Q: What chemical problem does this site pose for an antibody?

A: The target is the large ribosomal subunit protein uL23 from a Thermoplasmata archaeon. The site spans loops, helices and strands where lysines and arginines lie beside acidic residues, so a charge that suits one neighbor can repel the next. All structures and outcomes here come from computer prediction, and none is measured in a lab.

Q: The target sequence is: MSDLRHRILLHAYVTEKSMDEMERQNKLEFKVDQRATRAEVKRAVEQIYQCKVDKVNVKIVKAGKIATVRFKKEYSAEDIGSRAGVF

The starting antibody Fv is: VH: EVQLVESGAEVKKPGASVKVSCKASGYTSTGHVMHWVRQAPGQRLEWMGWIRYNGRLSKYSQKFQDRVTITRDTSASTAYMELSSLRSEDTAIYYCARQDVNWGYRGGRTYKTIEFYWGQGTLVTVSS VL: QSALTQPASVSGSPGQSITISCTGTSSNIGNSDDVSWFQQHPGKAPKLMLYDVSKRKSGVSSRFSGSKSGNTASLTISGLQAEDEADYYCSSDTDDDLFVFGGGTKLTVL

The two are predicted to dock like this:
């Protein structure tokens, strides 16, 4: 589990916008490996947090590659964020 | 195994409100929502809304959004559905239905399963 | 209005195969993997038969199978038996996290 997180998911990416998205849209953001695909991010998040992901979007910013992960209705991004160390 | 027990049958007059409870036991660990679904005599299933396990988000069918409120008490493992401004056409059986996502192991691999658990149904009769 | 269209009724003889269709749009069937099928006998709560289009719930006979093509999901029951006589509902999650049922199909075994 920790090796998969190290390879694909680097760490939670926290801004005022990402905290708002978590509360309003059931999303979390992660800094991910530059070569990570949306499918790889989805699998990594589901495996690490034992959850169900709806979709993943990626963007490149000056800090690196950021993945925005939206969870299915059965899962709270806030609760998963707590487990991921966002708080 | 999750079991859902609903509150007892109710008889109401038009214009009143009804609040049906649904208590869960045998709780599983991953993620879930509690749906409310009704069925008038001889009619199809109608989805009314759901509430997430932590009570922090709910969604409603457009048909019912102005009259229904779904809440939960997480400490008591109980969800509630309240329907206001009752009419005779609201006479129906009201089900709670819990949709769980569970993780398991099979053949050395992790995988996700979906479970659906149904309450016994609560008959609400609206008559003048 | 039902967002998912099912035939009102279907019938078959014991031992035959039948298929029940569930037609929607790209937003609820076409692009969704969250299609489920429920069986309901008279006077009873519905029972989950299949989820994620084609996965059988534990304990459901392999006579029940599911598939999807385009905006149409299908439930197929092979080797039809008298106990299969029931109402069948499809369901799906929409893009907006809403939940929808099909209008239901009454299966009669002749």
């Amino acid at each position: 589990m920790s090796d998969l997180r190290h390879r694909i998911l680097l760490h939670a990416y926290v801004t005022e916008k990402s905290m708002d998205e978590m509360e309003r849209q059931n999303k979390l953001e992660f800094k991910v490996d530059q070569r990570a695909t949306r499918a790889e991010v989805k699998r990594a998040v589901e495996q690490i947090y034992q959850c169900k992901v709806d979709k993943v979007n990626v963007k490149i910013v000056k800090a690196g590659k950021i993945a925005t992960v939206r969870f299915k209705k059965e899962y709270s991004a806030e609760d998963i964020g707590s487990r991921a160390g966002v708080f | 195994e999750v079991q859902l027990v609903e509150s007892g049958a109710e008889v109401k007059k038009p214009g009143a409100s009804v609040k049906v409870s649904c208590k869960a036991s045998g709780y599983t660990s991953t993620g879930h929502v509690m749906h409310w679904v009704r069925q008038a005599p001889g009619q199809r299933l109608e989805w009314m809304g759901w509430i997430r396990y932590n009570g922090r988000l709910s969604k409603y069918s457009q048909k019912f959004q102005d009259r229904v409120t779904i809440t939960r008490d997480t400490s008591a493992s109980t969800a509630y559905m309240e329907l206001s401004s009752l009419r005779s056409e609201d006479t129906a059986i009201y089900y709670c239905a819990r949709q769980d996502v569970n993780w398991g192991y099979r053949g050395g691999r992790t995988y996700k399963t979906i479970e659906f658990y149904w309450g016994q149904g609560t008959l609400v009769t609206v008559s003048s | 209005q039902s967002a998912l269209t099912q035939p009102a009724s279907v019938s078959g003889s014991p031992g035959q195969s039948i298929t029940i269709s569930c037609t929607g749009t790209s937003s609820n069937i076409g692009n969704s993997d969250d299609v489920s099928w429920f069986q309901q006998h008279p006077g009873k709560a519905p029972k989950l038969m299949l989820y994620d289009v084609s996965k059988r719930k534990s304990g459901v006979s392999s006579r029940f199978s599911g598939s999807k093509s385009g905006n149409t999901a299908s439930l197929t029951i092979s080797g039809l038996q008298a106990e299969d006589e029931a109402d069948y509902y499809c369901s799906s999650d929409t893009d907006d996290d809403l939940f929808v049922f099909g209008g239901g199909t009454k299966l009669t075994v002749l």

Numbering runs sequentially along each chain. Could heavy-chain G31F, in CDR-H1, boost affinity for the target?

A: No, predicted binding falls sharply. Gly31 only grazes target Glu74 and Tyr75, and with phenylalanine the model finds no reliable way to dock the antibody. There may be too little room for a ring.

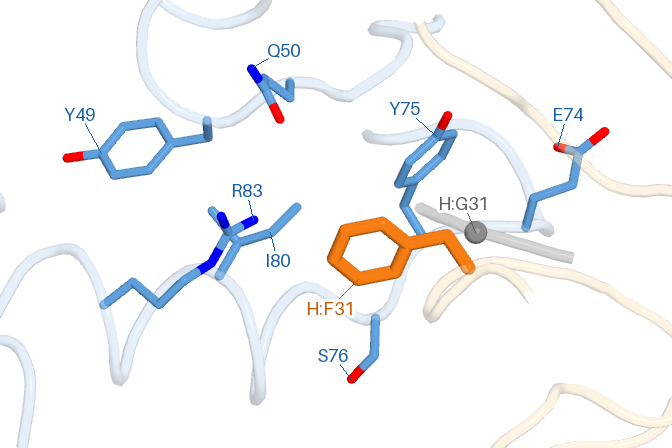
Heavy-chain G31F near target Glu74, Tyr75 and Ser76, with the old side chain in gray, the new one in orange and target residues in blue. The close-ups each come from a single predicted structure, whose polar contacts are dashed; a bond that most other predictions lack is treated as absent in the text.

Q: Is heavy-chain R52S, in CDR-H2, worth pursuing?

A: Not for binding, which is predicted to be unchanged. Arg52 rests against target Asn26, whereas serine makes no lasting contact. Light-chain Asp93 gains a salt bridge to target Lys72, which may offset the loss. The starting design remains the incumbent, the best so far.

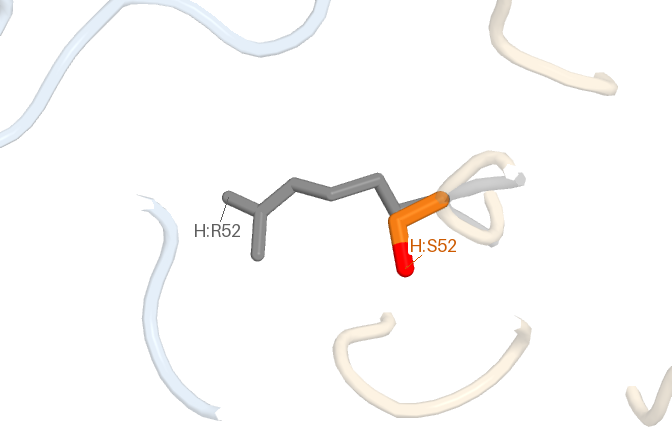
Heavy-chain R52S, with no target residue near enough to draw.

Q: Is the interaction likely to be reinforced by light-chain D52S?

A: No, it is predicted to be badly undermined. This CDR-L2 aspartate forms a salt bridge with target Lys52, and the serine variant has no dependable placement. Serine is polar but uncharged, so the result suggests that the charge pairing is an anchor.

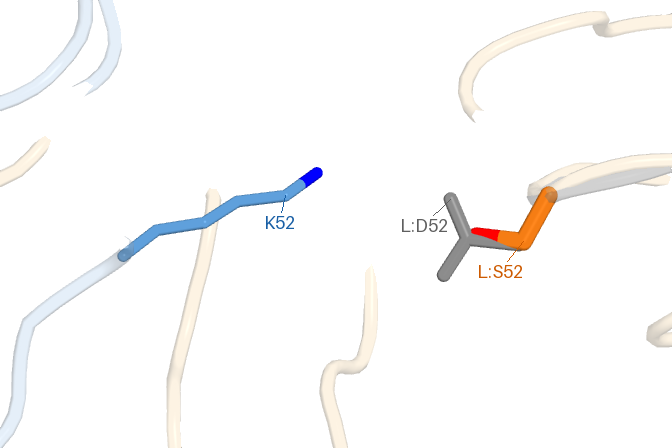
Light-chain D52S overlaid on the earlier pose, beside target Lys52.

Q: Could heavy-chain K112R, in CDR-H3, raise affinity?

A: No, expected binding drops steeply. Heavy-chain Lys112 just brushes target Lys52, and arginine leaves the docking uncertain. Both side chains are positive, so the larger guanidinium group may be the difficulty, though so faint a contact explains little.

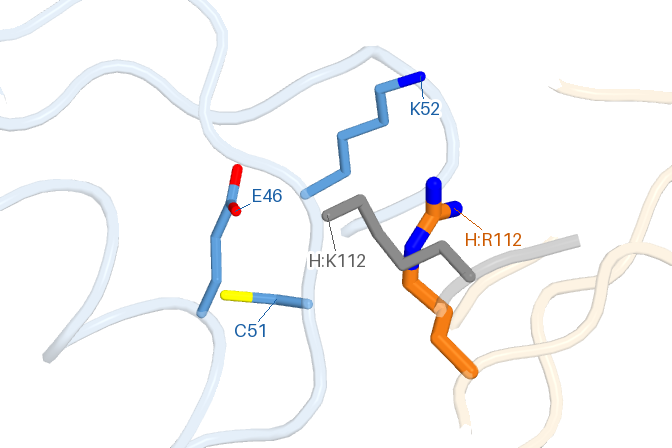
Heavy-chain K112R with target Glu46, Cys51 and Lys52.

Q: Is the heavy-chain Y53H variant worth pursuing?

A: Yes, it is predicted to bind better and becomes the incumbent. In CDR-H2, Tyr53 skims target Ser76, and histidine skims target Glu78 instead. The new contacts lie elsewhere: heavy-chain Arg56 and Leu57 settle against target Arg24 and Gln25, and light-chain Asp93 pairs with target Lys72. The smaller ring perhaps lets the loop sit closer to that helix.

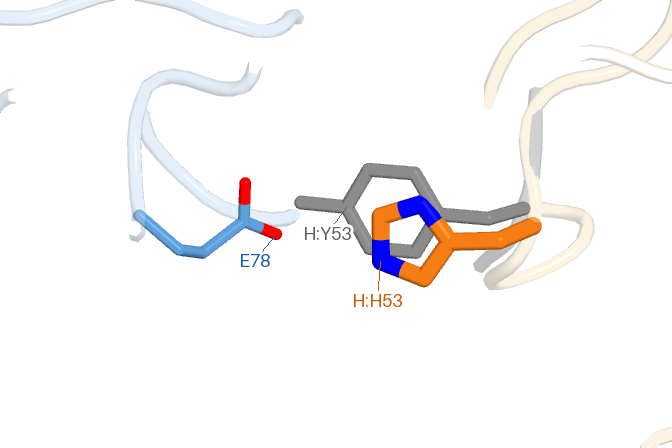
Heavy-chain Y53H with target Glu78.

Q: Does heavy-chain G31S reinforce the interaction?

A: No, the prediction leaves it as is. Gly31 now lies at the fringe of target Ser76, and serine adds a hydrogen bond to target Asp79. A small side chain evidently fits where phenylalanine seems not to, but the bond may merely replace one with water.

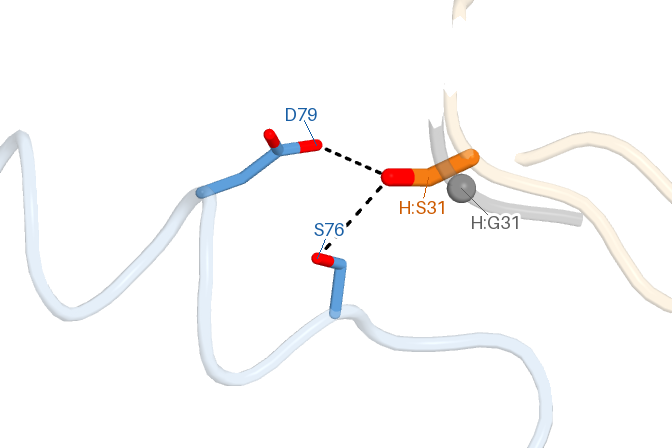
Heavy-chain G31S with target Ser76 and Asp79.

Q: Could heavy-chain V33P, in CDR-H1, boost binding?

A: No, modelled binding stays level. Valine lies against target Lys73 and Glu74, while proline keeps only Glu74. Heavy-chain Arg52 gains a hydrogen bond to the backbone of target Glu23. The light chain gains hydrogen bonds to target Lys72 but loses a salt bridge there, along with some links to target Lys52. These exchanges appear to cancel.

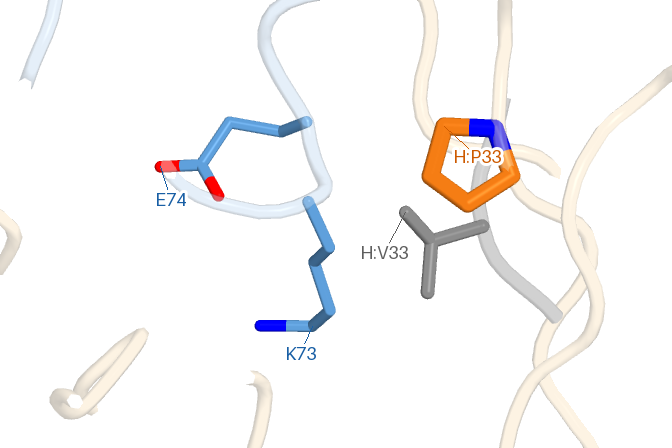
Heavy-chain V33P with target Lys73 and Glu74.

Q: Is light-chain D33K, in CDR-L1, worth pursuing?

A: No, it is predicted to bind far worse. Asp33 makes a backbone hydrogen bond to target Lys52, and the variant cannot be placed with confidence. Lysine has the same backbone atoms, so the likelier cause is turning a negative charge positive beside the target's lysine.

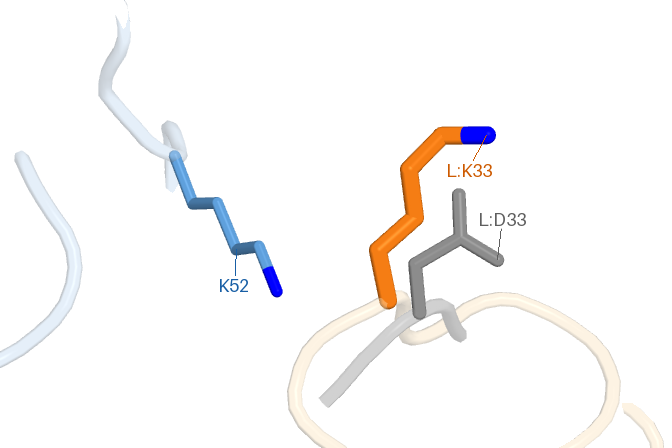
Light-chain D33K overlaid on the earlier pose, beside target Lys52.

Q: With heavy-chain His53 in place, does heavy-chain K112R strengthen the interaction?

A: No, the prediction is again much weaker. In this incumbent, heavy-chain Lys112 leans on target Tyr75 and hydrogen bonds to it, despite lying close to the like charge of target Lys52. Arginine yields no convincing complex, so the two basic residues do not look interchangeable here.

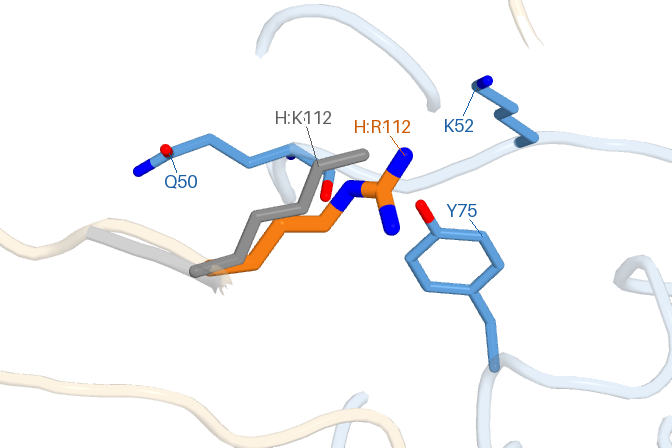
Heavy-chain K112R overlaid on the earlier pose, with target Gln50, Lys52 and Tyr75.

Q: Could heavy-chain W50D, in CDR-H2, improve affinity?

A: No, predicted binding declines. Tryptophan lies against target Lys73, and aspartate keeps in contact while adding a salt bridge. Heavy-chain Arg52 also reaches that lysine, but heavy-chain His35 loses it, and heavy-chain Asn54 and Arg56 let go of target Glu23. The new charge pair apparently cannot replace a broad ring that suits lysine's long hydrocarbon stem.

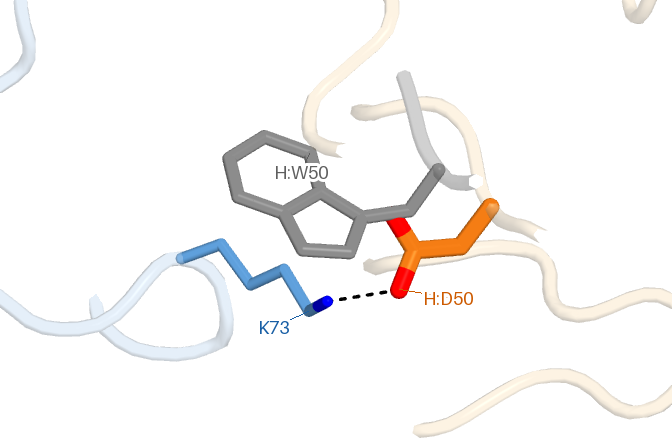
Heavy-chain W50D with target Lys73.

Q: Is heavy-chain W50Q worth taking further?

A: No, it is expected to bind much worse. The tryptophan's contact with target Lys73 gives way to an unresolved binding mode. Glutamine offers neither an aromatic face nor a negative charge, which may be why it fares worse than aspartate.

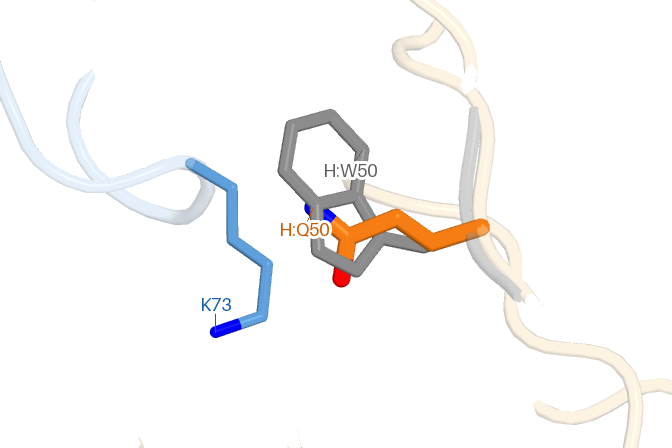
Heavy-chain W50Q overlaid on the earlier pose, beside target Lys73.

Q: Is the interaction likely to be reinforced by heavy-chain L57R, in CDR-H2?

A: Yes, it is predicted to be reinforced, and this becomes the incumbent. Leucine rests on target Gln25, while arginine only grazes target Arg24, but the antibody shifts. Heavy-chain His32 now forms a backbone-to-backbone hydrogen bond with target Glu74. Heavy-chain Arg52 moves from target Asn26 onto Glu74 and Tyr75, and heavy-chain His35 leaves target Lys73. The gain probably comes from this new seating more than from the arginine's own contact.

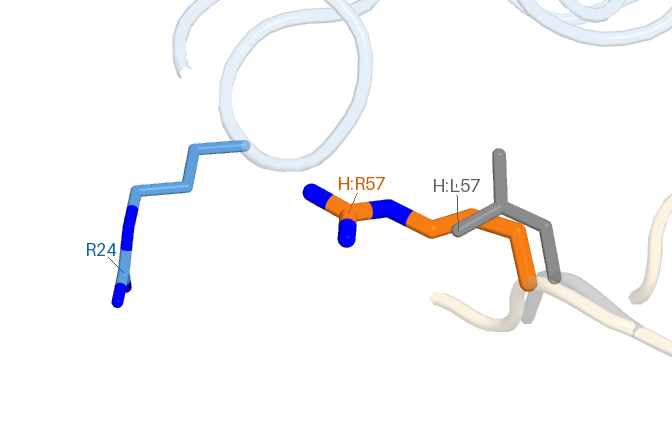
Heavy-chain L57R with target Arg24.

Q: Could heavy-chain K112F boost affinity?

A: Yes, predicted binding rises, making this the incumbent. In the shifted pose, heavy-chain Lys112 forms a salt bridge with target Glu46 and presses against target Lys52. Phenylalanine gives up the bridge and nestles against Glu46, Cys51 and Lys52 of the target. A neutral ring plausibly covers their nonpolar parts without repelling the lysine. Heavy-chain Trp103 also rearranges its hydrogen bonds, and heavy-chain Arg52 and Asn54 gain bonds to target Asn26 and Ser76, respectively.

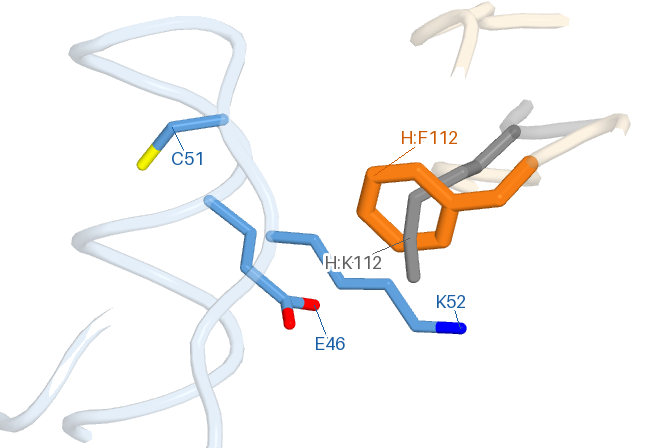
Heavy-chain K112F with target Glu46, Cys51 and Lys52.

Q: Is heavy-chain T110I, in CDR-H3, worth pursuing?

A: Not for binding, which is computed to be about the same. Threonine hardly reaches target Glu46 and Gln47, while isoleucine sits against both. Extra nonpolar contact with this polar stretch of helix seems to earn little.

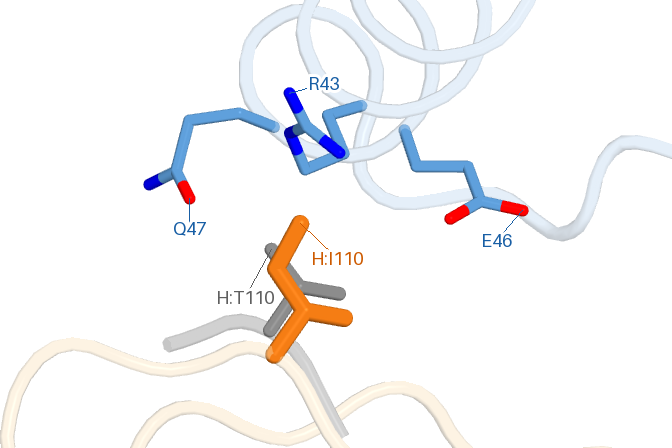
Heavy-chain T110I with target Arg43, Glu46 and Gln47.

Q: Does heavy-chain R52Q strengthen the interaction?

A: No, it is predicted to stay as it is. Arg52 now hydrogen bonds to target Asn26 and the Lys73 backbone, and lies along target Glu74, Tyr75 and Ser76. Glutamine bonds to the backbones of target Lys73 and Tyr75 and still touches Ser76. Heavy-chain His53 and Arg57 pick up target Asp79 and Asn26, while light-chain Asp97 loses target Lys73. As with serine earlier, other contacts seem to compensate for the arginine.

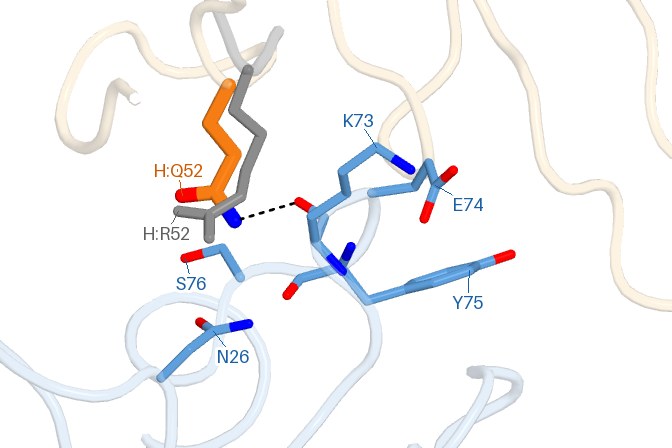
Heavy-chain R52Q with target Asn26, Lys73, Glu74, Tyr75 and Ser76.

Q: Could heavy-chain T30I, in CDR-H1, raise affinity?

A: No, expected binding holds level. Threonine and isoleucine both make only glancing contact with target Glu74 and Tyr75, so the position is probably too peripheral for this mutation to matter.

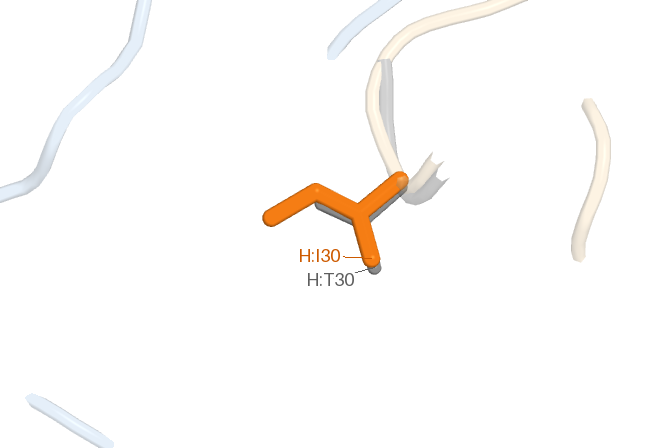
Heavy-chain T30I, with no target residue near enough to draw.

Q: Is light-chain D97P, in CDR-L3, worth pursuing?

A: Not for binding, as the prediction hardly moves. Asp97 forms a salt bridge with target Arg70 and lies against target Lys73, but also sits near the like charge of target Asp54. Proline only brushes that lysine, and heavy-chain Arg52 loses its bond to target Asn26. Relief from repulsion may balance the lost attractions.

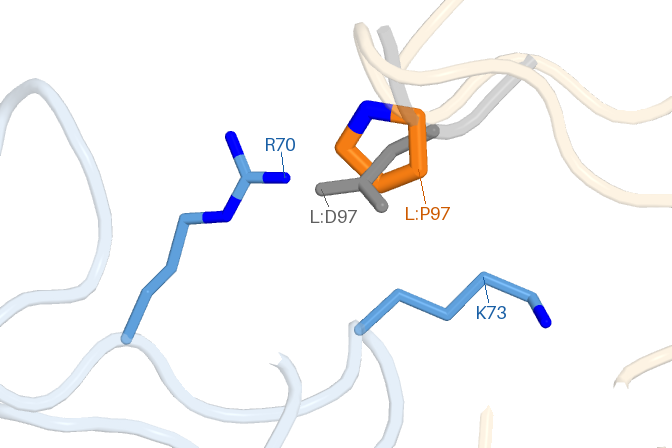
Light-chain D97P with target Arg70 and Lys73.

Q: Is the interaction likely to be reinforced by heavy-chain F112R?

A: No, it is predicted to be severely weakened. Phenylalanine fits against target Glu46, Cys51 and Lys52, and with arginine no trustworthy complex emerges. Arginine fares badly here in every background tried, while lysine is tolerated, so its bulky charged tip is a likelier cause than charge alone.

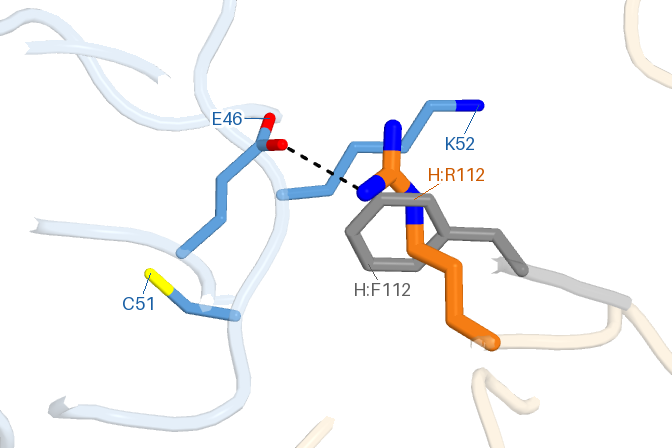
Heavy-chain F112R with target Glu46, Cys51 and Lys52.

Q: Which design comes out best overall?

A: The one carrying heavy-chain Y53H, L57R and K112F. It is predicted to bind far better than the start, with a confidently modelled interface.

Its sequence is: VH: EVQLVESGAEVKKPGASVKVSCKASGYTSTGHVMHWVRQAPGQRLEWMGWIRHNGRRSKYSQKFQDRVTITRDTSASTAYMELSSLRSEDTAIYYCARQDVNWGYRGGRTYFTIEFYWGQGTLVTVSS VL: QSALTQPASVSGSPGQSITISCTGTSSNIGNSDDVSWFQQHPGKAPKLMLYDVSKRKSGVSSRFSGSKSGNTASLTISGLQAEDEADYYCSSDTDDDLFVFGGGTKLTVL

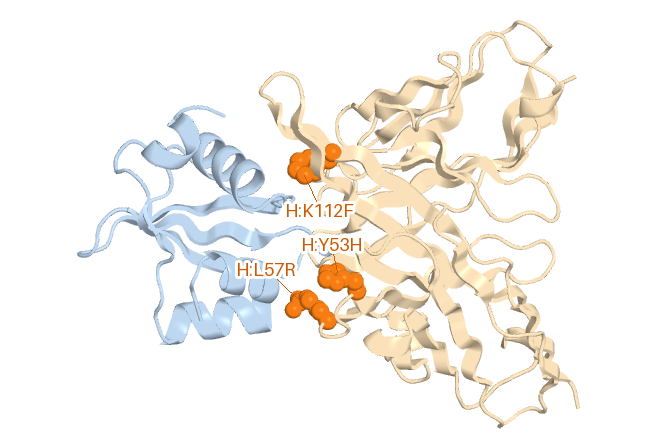
The whole final complex, with the target in pale blue, the antibody in pale orange and the side chains that differ from the start as orange spheres.

Q: What does this target want from a binder?

A: The predictions favor acidic light-chain residues facing the target's lysines: Asp52 for Lys52, Asp34 for Lys72 and Asp93 for Lys73. Of these, only Asp52 is tested by mutation, and both it and light-chain Asp33 appear to need their charge.

On the heavy chain, they favor aromatic side chains against those lysines, with Trp50 on target Lys73 and Phe112 on target Glu46, Cys51 and Lys52. Heavy-chain His32 and Val101 hold the target's Glu74 and Tyr75, and heavy-chain Trp103 covers target Gln47, Gln50 and Cys51, though these are untested. Heavy-chain His53 and Arg57 are preferred, apparently for how they seat the antibody, and Arg57 ends up bonded to the backbone of target Arg24.

Heavy-chain positions 30, 33, 52 and 110 and light-chain position 97 accept the substitutions tried, without predicted gain. The predictions argue against a bulky residue at heavy-chain 31, a smaller polar one at heavy-chain 50, arginine at heavy-chain 112, and removing or reversing the light chain's negative charges near target Lys52.